Client: The target is the crossover junction endodeoxyribonuclease RuvC from unclassified Candidatus Omnitrophota, possibly one domain of it: MKILGVDPGTRKTGVGLIETQGSGYQLVYSGIIQNPANRPIAERLQTIYRALSDIIDQLKPDILALEDIFYGKDFRAMVRIGEARACAMLAASGKSVPVVEYAPAQVKQAVSGNGQASKLQVQQMIKTLLHLKTLPQSDSSDALAVAICHGHRSRFGRLQEAGIQTYGKKTIFSVKKNKKGWDLVSLSQRQAR

The starting nanobody, numbered sequentially along its chain, is: QVQLQESGGGLVQAGGSLRLTCALSERVDDNISLGWFRQPPGKEREFVASLHWALRTTHYTDSVKGRFTISRDNAENTLYLQMNSLKTEDTAVYYCAASNSVAYDYEDAAKYWGQGTQVTVSS

Predicted structure:
């Protein structure tokens, strides 16, 4: 499975493509889409859309993974992130590539085991998981992180059940684990085929 | 540090063809885009064409679409610009440049520049 992670921004959009290989991952591609500060927003969005469409055409990802929008204090920054996210969604949808979204804490938890991990801790885990010689560039590391997050979740057999995003938690079901009276399931069961 | 060296400029009549070459001093990694820019006499330098080394995706300014072709030779570590159906407005100094942006079409994204080669198109 080839997973394209995207970290949207109108000035810089990070991209990272990984391929699942057995229980591990291989880096296929990472890069950034840049716009100059003085480029009008409509032209920035056209550049992002065109570049993502080209990446999808050349590399043929099976899925596009995004980090969900989380509340911030800067309304204009949130609007710009939303606009860049729309470019990614349109590029994927126009090529019949499904889109999945993950909360920021889910991404950090999946990559590092700590939903409050520092950026450096996340980068160090990406280096390890992808067998890189050096730390990933900060501009593409968040894109790789969300791709790895999807890789982990799909490996636990939840492809047929699109998990409802829970607040800071994963939605994964396991069969027949001894548990309390609620259906929080363990990971003792494998994936659907 | 990557060094870029342009060659192949010269004088050509309108309607003619010319091929520019950009030799790179080092092997280009998979994340590099290369581009051609030009500076017409008395005007600002402008984007002409770009190519992403690994993805082979290309982008052209509208005024050269269908006339110019950007390409690469991975074994020779070389970028080309084939310029056909040349017009007098194509007269400029042509520069090769490199960037780590996937979509490379503006000067400020460039990390490295060549010295330029003159192209003169006479009527």
């Amino acid at each position: 499975m080839k997973i394209l992670g995207v970290d949207p921004g109108t000035r810089k959009t990070g991209v990272g493509l990984i391929e699942t290989q057995g229980s591990g991952y291989q880096l296929v591609y990472s890069g950034i889409i840049q716009n100059p500060a003085n480029r009008p927003i409509a032209e920035r969005l056209q550049t992002i859309y065109r570049a993502l469409s080209d990446i999808i055409d050349q590399l043929k990802p099976d899925i596009l993974a995004l980090e969900d929008i989380f509340y911030g204090k800067d309304f204009r920054a949130m609007v710009r992130i939303g606009e860049a996210r729309a470019c990614a969604m349109l590029a994927a949808s126009g090529k019949s590539v499904p889109v999945v979204e993950y909360a920021p804490a889910q991404v950090k938890q999946a990559v590092s085991g700590n939903g409050q991990a520092s950026k450096l801790q996340v980068q160090q885990m990406i280096k390890t998981l992808l067998h890189l010689k050096t730390l990933p560039q900060s501009d593409s590391s968040d894109a790789l992180a969300v791709a790895i997050c999807h890789g982990h979740r799909s490996r636990f057999g939840r492809l047929q059940e699109a998990g409802i995003q829970t607040y800071g938690k994963k939605t994964i079901f396991s069969v027949k684990k001894n548990k309390k009276g609620w259906d929080l399931v363990s990971l003792s069961q494998r994936q659907a085929r | 540090q990557v060094q870029l060296q342009e060659s192949g400029g010269g004088l050509v009549q309108a309607g003619g063809s010319l091929r520019l070459t950009c030799a790179l001093s080092e092997r280009v990694d998979d994340n590099i885009s290369l581009g051609w820019f030009r500076q017409p006499p008395g005007k600002e330098r402008e984007f002409v064409a770009s190519l992403h080394w690994a993805l082979r995706t290309t982008h052209y300014t509208d005024s050269v679409k269908g006339r110019f072709t950007i390409s690469r030779d991975n074994a020779e570590n070389t970028l080309y610009l084939q310029m056909n159906s040349l017009k007098t407005e194509d007269t400029a100094v042509y520069y090769c440049a490199a960037s780590n942006s996937v979509a490379y079409d503006y000067e400020d994204a460039a990390k490295y520049w060549g010295q330029g080669t003159q192209v003169t198109v006479s009527s």

Consultant: Every structure and binding outcome here is computed, and none is measured.

Client: The first step edits binder Asp105 to Ser, in CDR3. What happens?

Consultant: It is predicted to diminish binding sharply. Asp105 forms a salt bridge with target Arg39, and with serine the nanobody has no reliable pose. Serine is shorter and uncharged, so the charge pair probably helps anchor the loop. The starting design remains the incumbent.

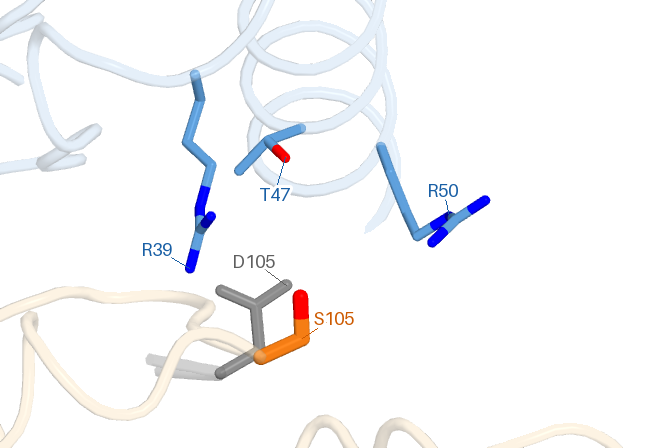
Binder Asp105 to Ser near target Arg39, Thr47 and Arg50, with the old side chain gray, the new one orange and target residues blue. Dashes in these pictures mark polar contacts in a single prediction; some don't hold up in repeat predictions, and the text doesn't count them.

Client: What about Ala103 to Ile, also in CDR3?

Consultant: That is predicted to boost binding, and it becomes the incumbent. Alanine only grazes the target, whereas isoleucine rests against Thr47, Arg50 and Ala51 on a target helix. The larger nonpolar side chain likely fills space that alanine leaves open. Binder Val102 also gains contact with target Ala51 and loses it with Tyr29.

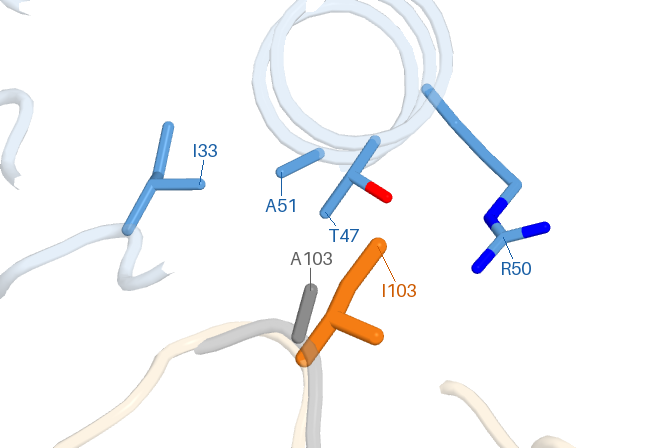
Binder Ala103 to Ile beside target Ile33, Thr47, Arg50 and Ala51.

Client: Now Asn31 to Thr in CDR1, Leu55 to Met in CDR2, and Asp105 to Phe and Tyr106 to Asn in CDR3?

Consultant: Together they are predicted to diminish binding greatly, leaving no dependable pose, so none is kept. In the incumbent, Asn31 hydrogen-bonds to the backbone of target Ser30, Leu55 lies against target Gln58 and Leu59, and Tyr106 covers target Gln34 through Pro36. Losing the Asp105 salt bridge might be enough to explain it, but the edits cannot be separated.

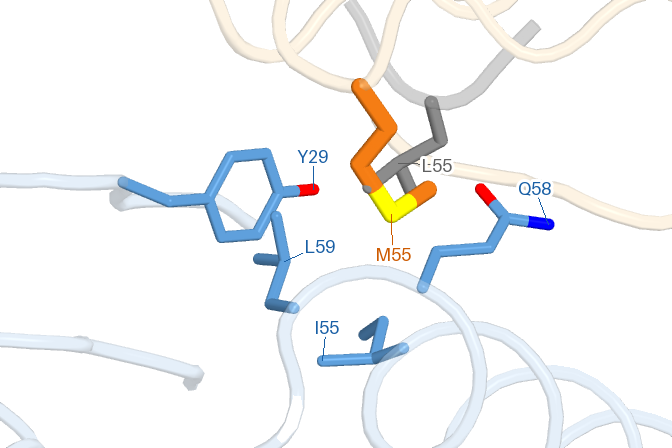
Binder Leu55 to Met near target Tyr29, Ile55, Gln58 and Leu59.

Client: And His52 to Asn in CDR2, with Tyr106 to Ser?

Consultant: The pair is predicted to boost binding and is carried forward. Asn52 retains histidine's hydrogen bond to target Tyr29 without the ring contact, and binder Ala54 now meets that tyrosine. Ser106 touches only Pro36 of the target loop that Tyr106 covered. Binder Asn31 loses contact with Tyr29, and Ser101 loses its hydrogen bond to the backbone of target Gln34. Smaller side chains may let the loops settle better, though these mostly lost contacts do not explain the gain.

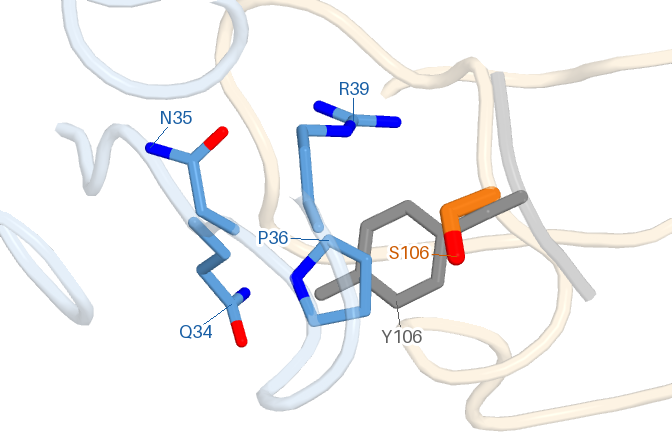
Binder Tyr106 to Ser beside target Gln34, Asn35, Pro36 and Arg39.

Client: How does His59 to Trp, at the end of CDR2, fare?

Consultant: It is predicted to diminish binding by a wide margin, and the incumbent stays. Histidine brushes target Arg50 and Asp54. Tryptophan leans on Arg50, but binder Ile103 loses that arginine and Val102 loses target Ala51. The bulky ring seems to make its contact at CDR3's expense.

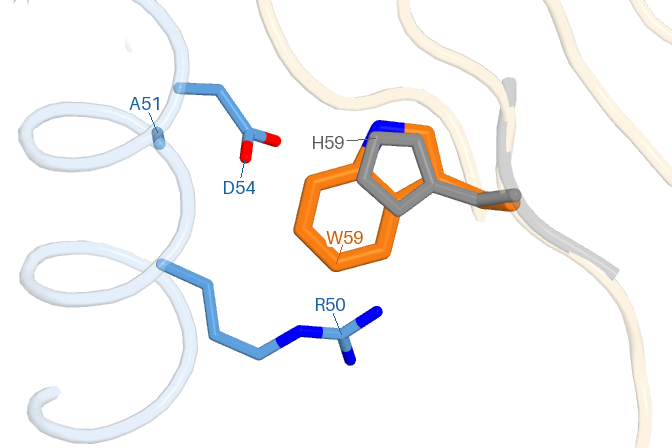
Binder His59 to Trp near target Arg50, Ala51 and Asp54.

Client: What does Asn100 to Asp do in CDR3?

Consultant: Predicted binding is essentially unchanged, so the edit is not kept. Asparagine skims target Ile32, Gln34 and Gln137, while aspartate hydrogen-bonds to Gln34. That bond may merely repay the cost of drawing a charged group away from water.

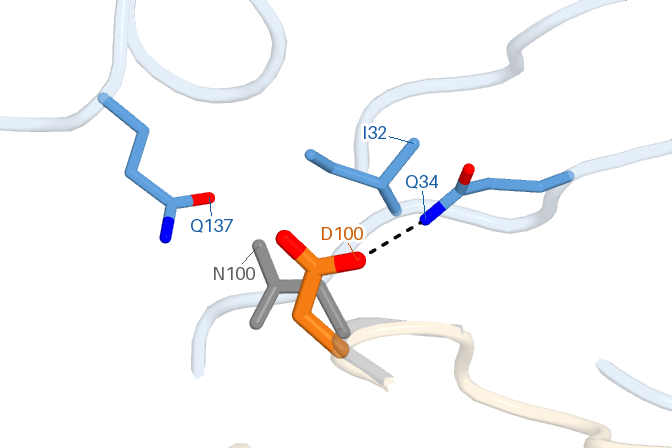
Binder Asn100 to Asp near target Ile32, Gln34 and Gln137.

Client: And Val102 to Gln, further along that loop?

Consultant: Glutamine is predicted to diminish binding severely, with no credible pose, and valine stays. Val102 nestles among target Tyr29, Gly31, Ile32, Ile33, Ala51 and Ile55, and its backbone hydrogen-bonds to that of Ile32. A longer, polar side chain probably fits poorly in this largely nonpolar hollow between strand and helix.

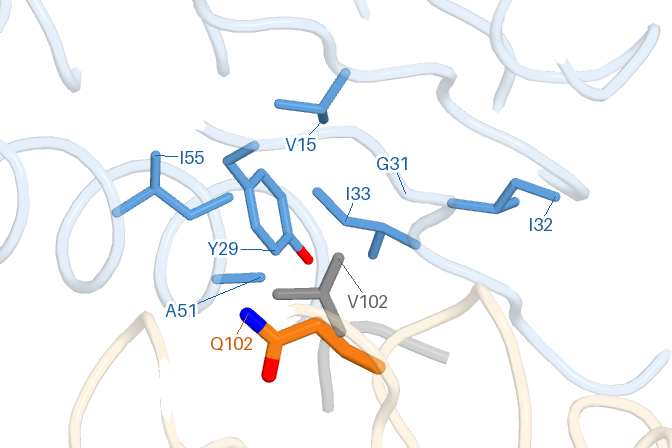
Binder Val102 to Gln among target Val15, Tyr29, Gly31, Ile32, Ile33, Ala51 and Ile55.

Client: What about Ser99 to Trp with Ser101 to Arg, both in CDR3?

Consultant: They are predicted to diminish binding heavily and are dropped. Ser99 lies at the fringe of target Gln34 and Ser101 sits against it, while the variant finds no convincing pose. Such large replacements may crowd the loop where it meets the target strand, but either could be responsible.

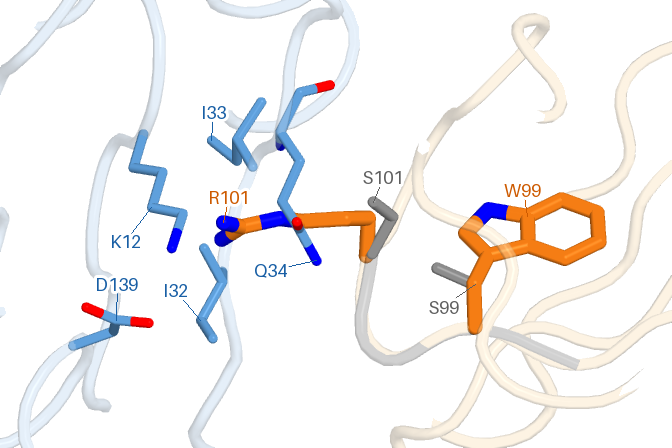
Binder Ser101 to Arg and Ser99 to Trp, laid onto the earlier design's pose, near target Lys12, Ile32, Ile33, Gln34 and Asp139.

Client: Suppose Ile103 goes to Asp?

Consultant: That is predicted to diminish binding, so isoleucine remains. Aspartate trades nonpolar contact with target Arg50 and Ala51 for a salt bridge to Arg50, but it also sits near the like-charged target Asp54. Binder Ser101 regains its bond to the Gln34 backbone, while Val102 loses Ala51. Repulsion and poorer packing apparently outweigh the new bonds.

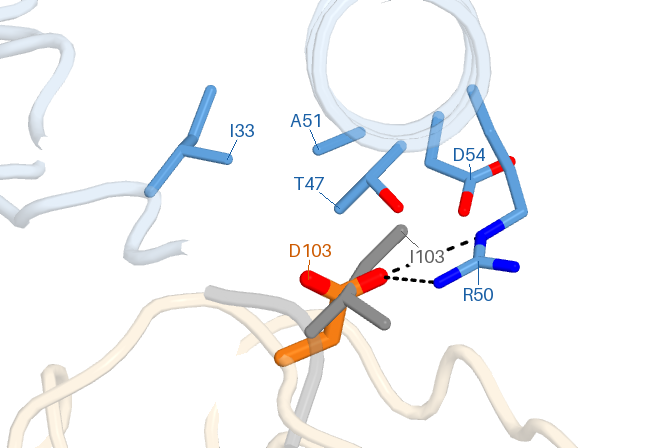
Binder Ile103 to Asp beside target Ile33, Thr47, Arg50, Ala51 and Asp54.

Client: Next, Thr57 to Lys in CDR2, with Asp105 to Trp?

Consultant: This step is predicted to diminish binding drastically, and the incumbent holds. Thr57 rests on target Asp54, which lysine could in principle pair with, but no trustworthy pose emerges. Tryptophan removes the salt bridge to target Arg39, a plausible cause that leaves lysine's own effect unknown.

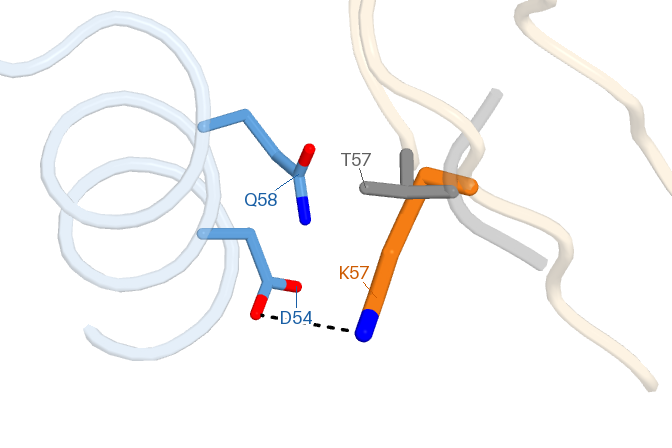
Binder Thr57 to Lys near target Asp54 and Gln58.

Client: And Leu55 to Gly with Asn100 to Thr?

Consultant: These are predicted to diminish binding steeply, again without a settled pose, and neither is kept. Binder Leu55 lies against Ile55, Gln58 and Leu59 of the target helix, whereas Asn100 hardly reaches the target. Glycine strips away that nonpolar cover and loosens the backbone, making it the likelier cause, though threonine may contribute.

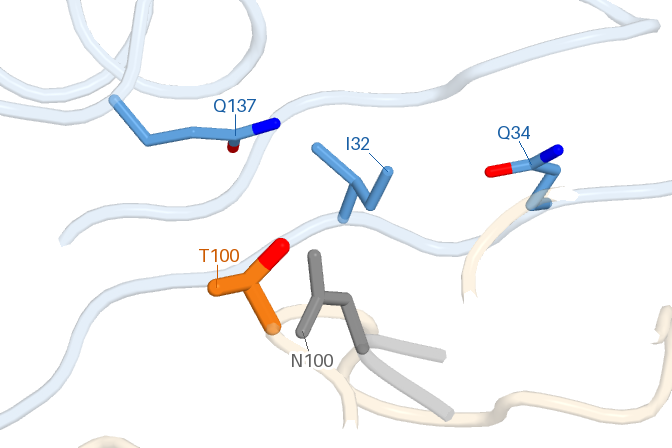
Binder Asn100 to Thr near target Ile32, Gln34 and Gln137.

Client: What comes of Ala109 to Leu, late in CDR3?

Consultant: Leucine is predicted to boost binding, giving a new incumbent. Alanine just brushes target Gln34, while leucine lies across both Gln34 and Pro36, and binder Ser101 recovers its hydrogen bond to the Gln34 backbone. The added nonpolar reach probably steadies CDR3 against this target loop.

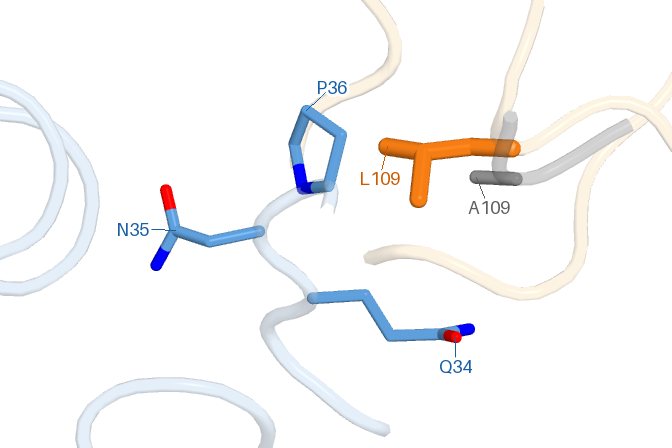
Binder Ala109 to Leu beside target Gln34, Asn35 and Pro36.

Client: How about Asn100 to Asp on this incumbent?

Consultant: It leaves predicted binding about level and is not adopted. Asn100 now hydrogen-bonds to target Gln34 itself, and aspartate does the same, so the charge appears to add little.

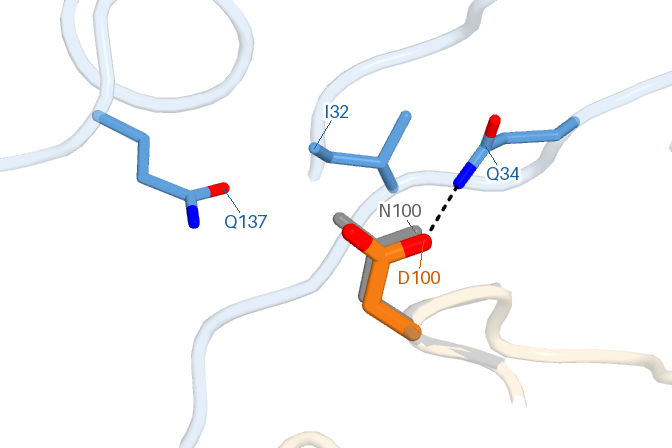
Binder Asn100 to Asp in the Leu109 design, near target Ile32, Gln34 and Gln137.

Client: Then Asp29 to Pro in CDR1, Arg56 to Gly in CDR2, and Asn100 to Asp and Tyr104 to Phe in CDR3?

Consultant: The set is predicted to boost binding, and all of it enters the incumbent. Binder positions 29, 56 and 104 have no lasting target contact before or after, and position 100 keeps its bond to target Gln34. The contacts therefore offer no explanation. Asp100 alone is neutral, so the other edits or the combination may act through loop shape.

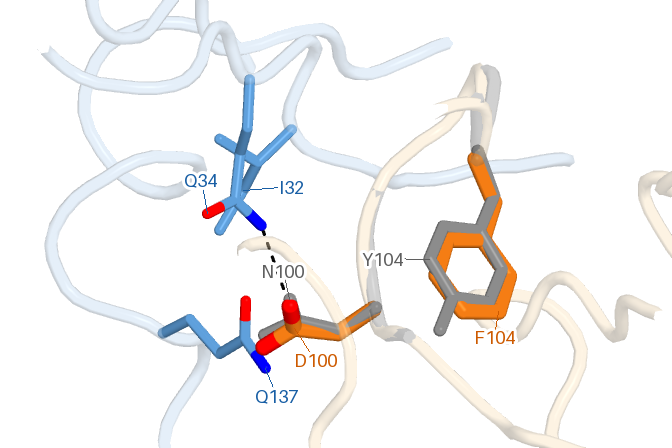
Binder Asn100 to Asp and Tyr104 to Phe, with target Ile32, Gln34 and Gln137.

Client: And Asp30 to Ala in CDR1, with Ser101 to Glu?

Consultant: They are predicted to diminish binding substantially, and the incumbent stands. Binder position 30 only grazes target Tyr29 either way. Glu101 keeps serine's contact and hydrogen bond with target Gln34 and adds contact with Ile32. Binder Asp100 switches its bond from Gln34 to target Gln137, and Val102 gains target Ile55. These contacts do not account for the drop, though adjacent negative charges at 100 and 101 might strain the loop.

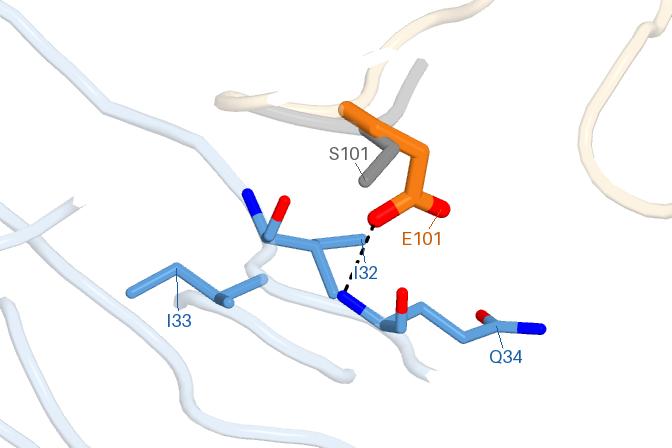
Binder Ser101 to Glu beside target Ile32, Ile33 and Gln34.

Client: Which design is best overall?

Consultant: The one carrying Pro29, Asn52, Gly56, Asp100, Ile103, Phe104, Ser106 and Leu109. It is predicted to bind far better than the start, with a confidently modelled interface: QVQLQESGGGLVQAGGSLRLTCALSERVPDNISLGWFRQPPGKEREFVASLNWALGTTHYTDSVKGRFTISRDNAENTLYLQMNSLKTEDTAVYYCAASDSVIFDSEDLAKYWGQGTQVTVSS

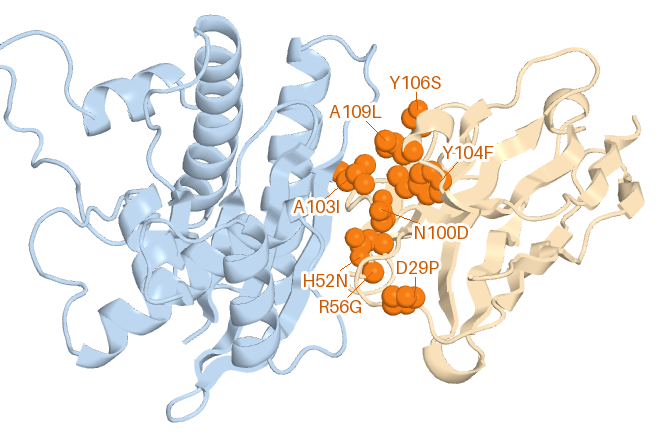
The final complex, with the target pale blue, the binder pale orange and side chains that differ from the start as orange spheres.

Client: So what does this target want from a binder?

Consultant: The predictions favor a CDR3 with compact, nonpolar Val102 between the target's strand and helix, its backbone bonded to target Ile32. They favor nonpolar bulk at 103 against target Thr47, Arg50 and Ala51, and at 109 against Gln34 and Pro36, with an acidic Asp105 for target Arg39. Binder position 100 takes Asn or Asp to bond with Gln34, and a small Ser101 bonds to its backbone. In CDR2, the best design has Asn52 bonded to target Tyr29, with Leu55 and Thr57 along the helix.

They disfavor losing the charge at binder 105, glutamine at 102, an acid at 103 near target Asp54, and tryptophan at 59. Large or charged residues at 101 and glycine at 55 also look risky, though those appear only alongside other edits.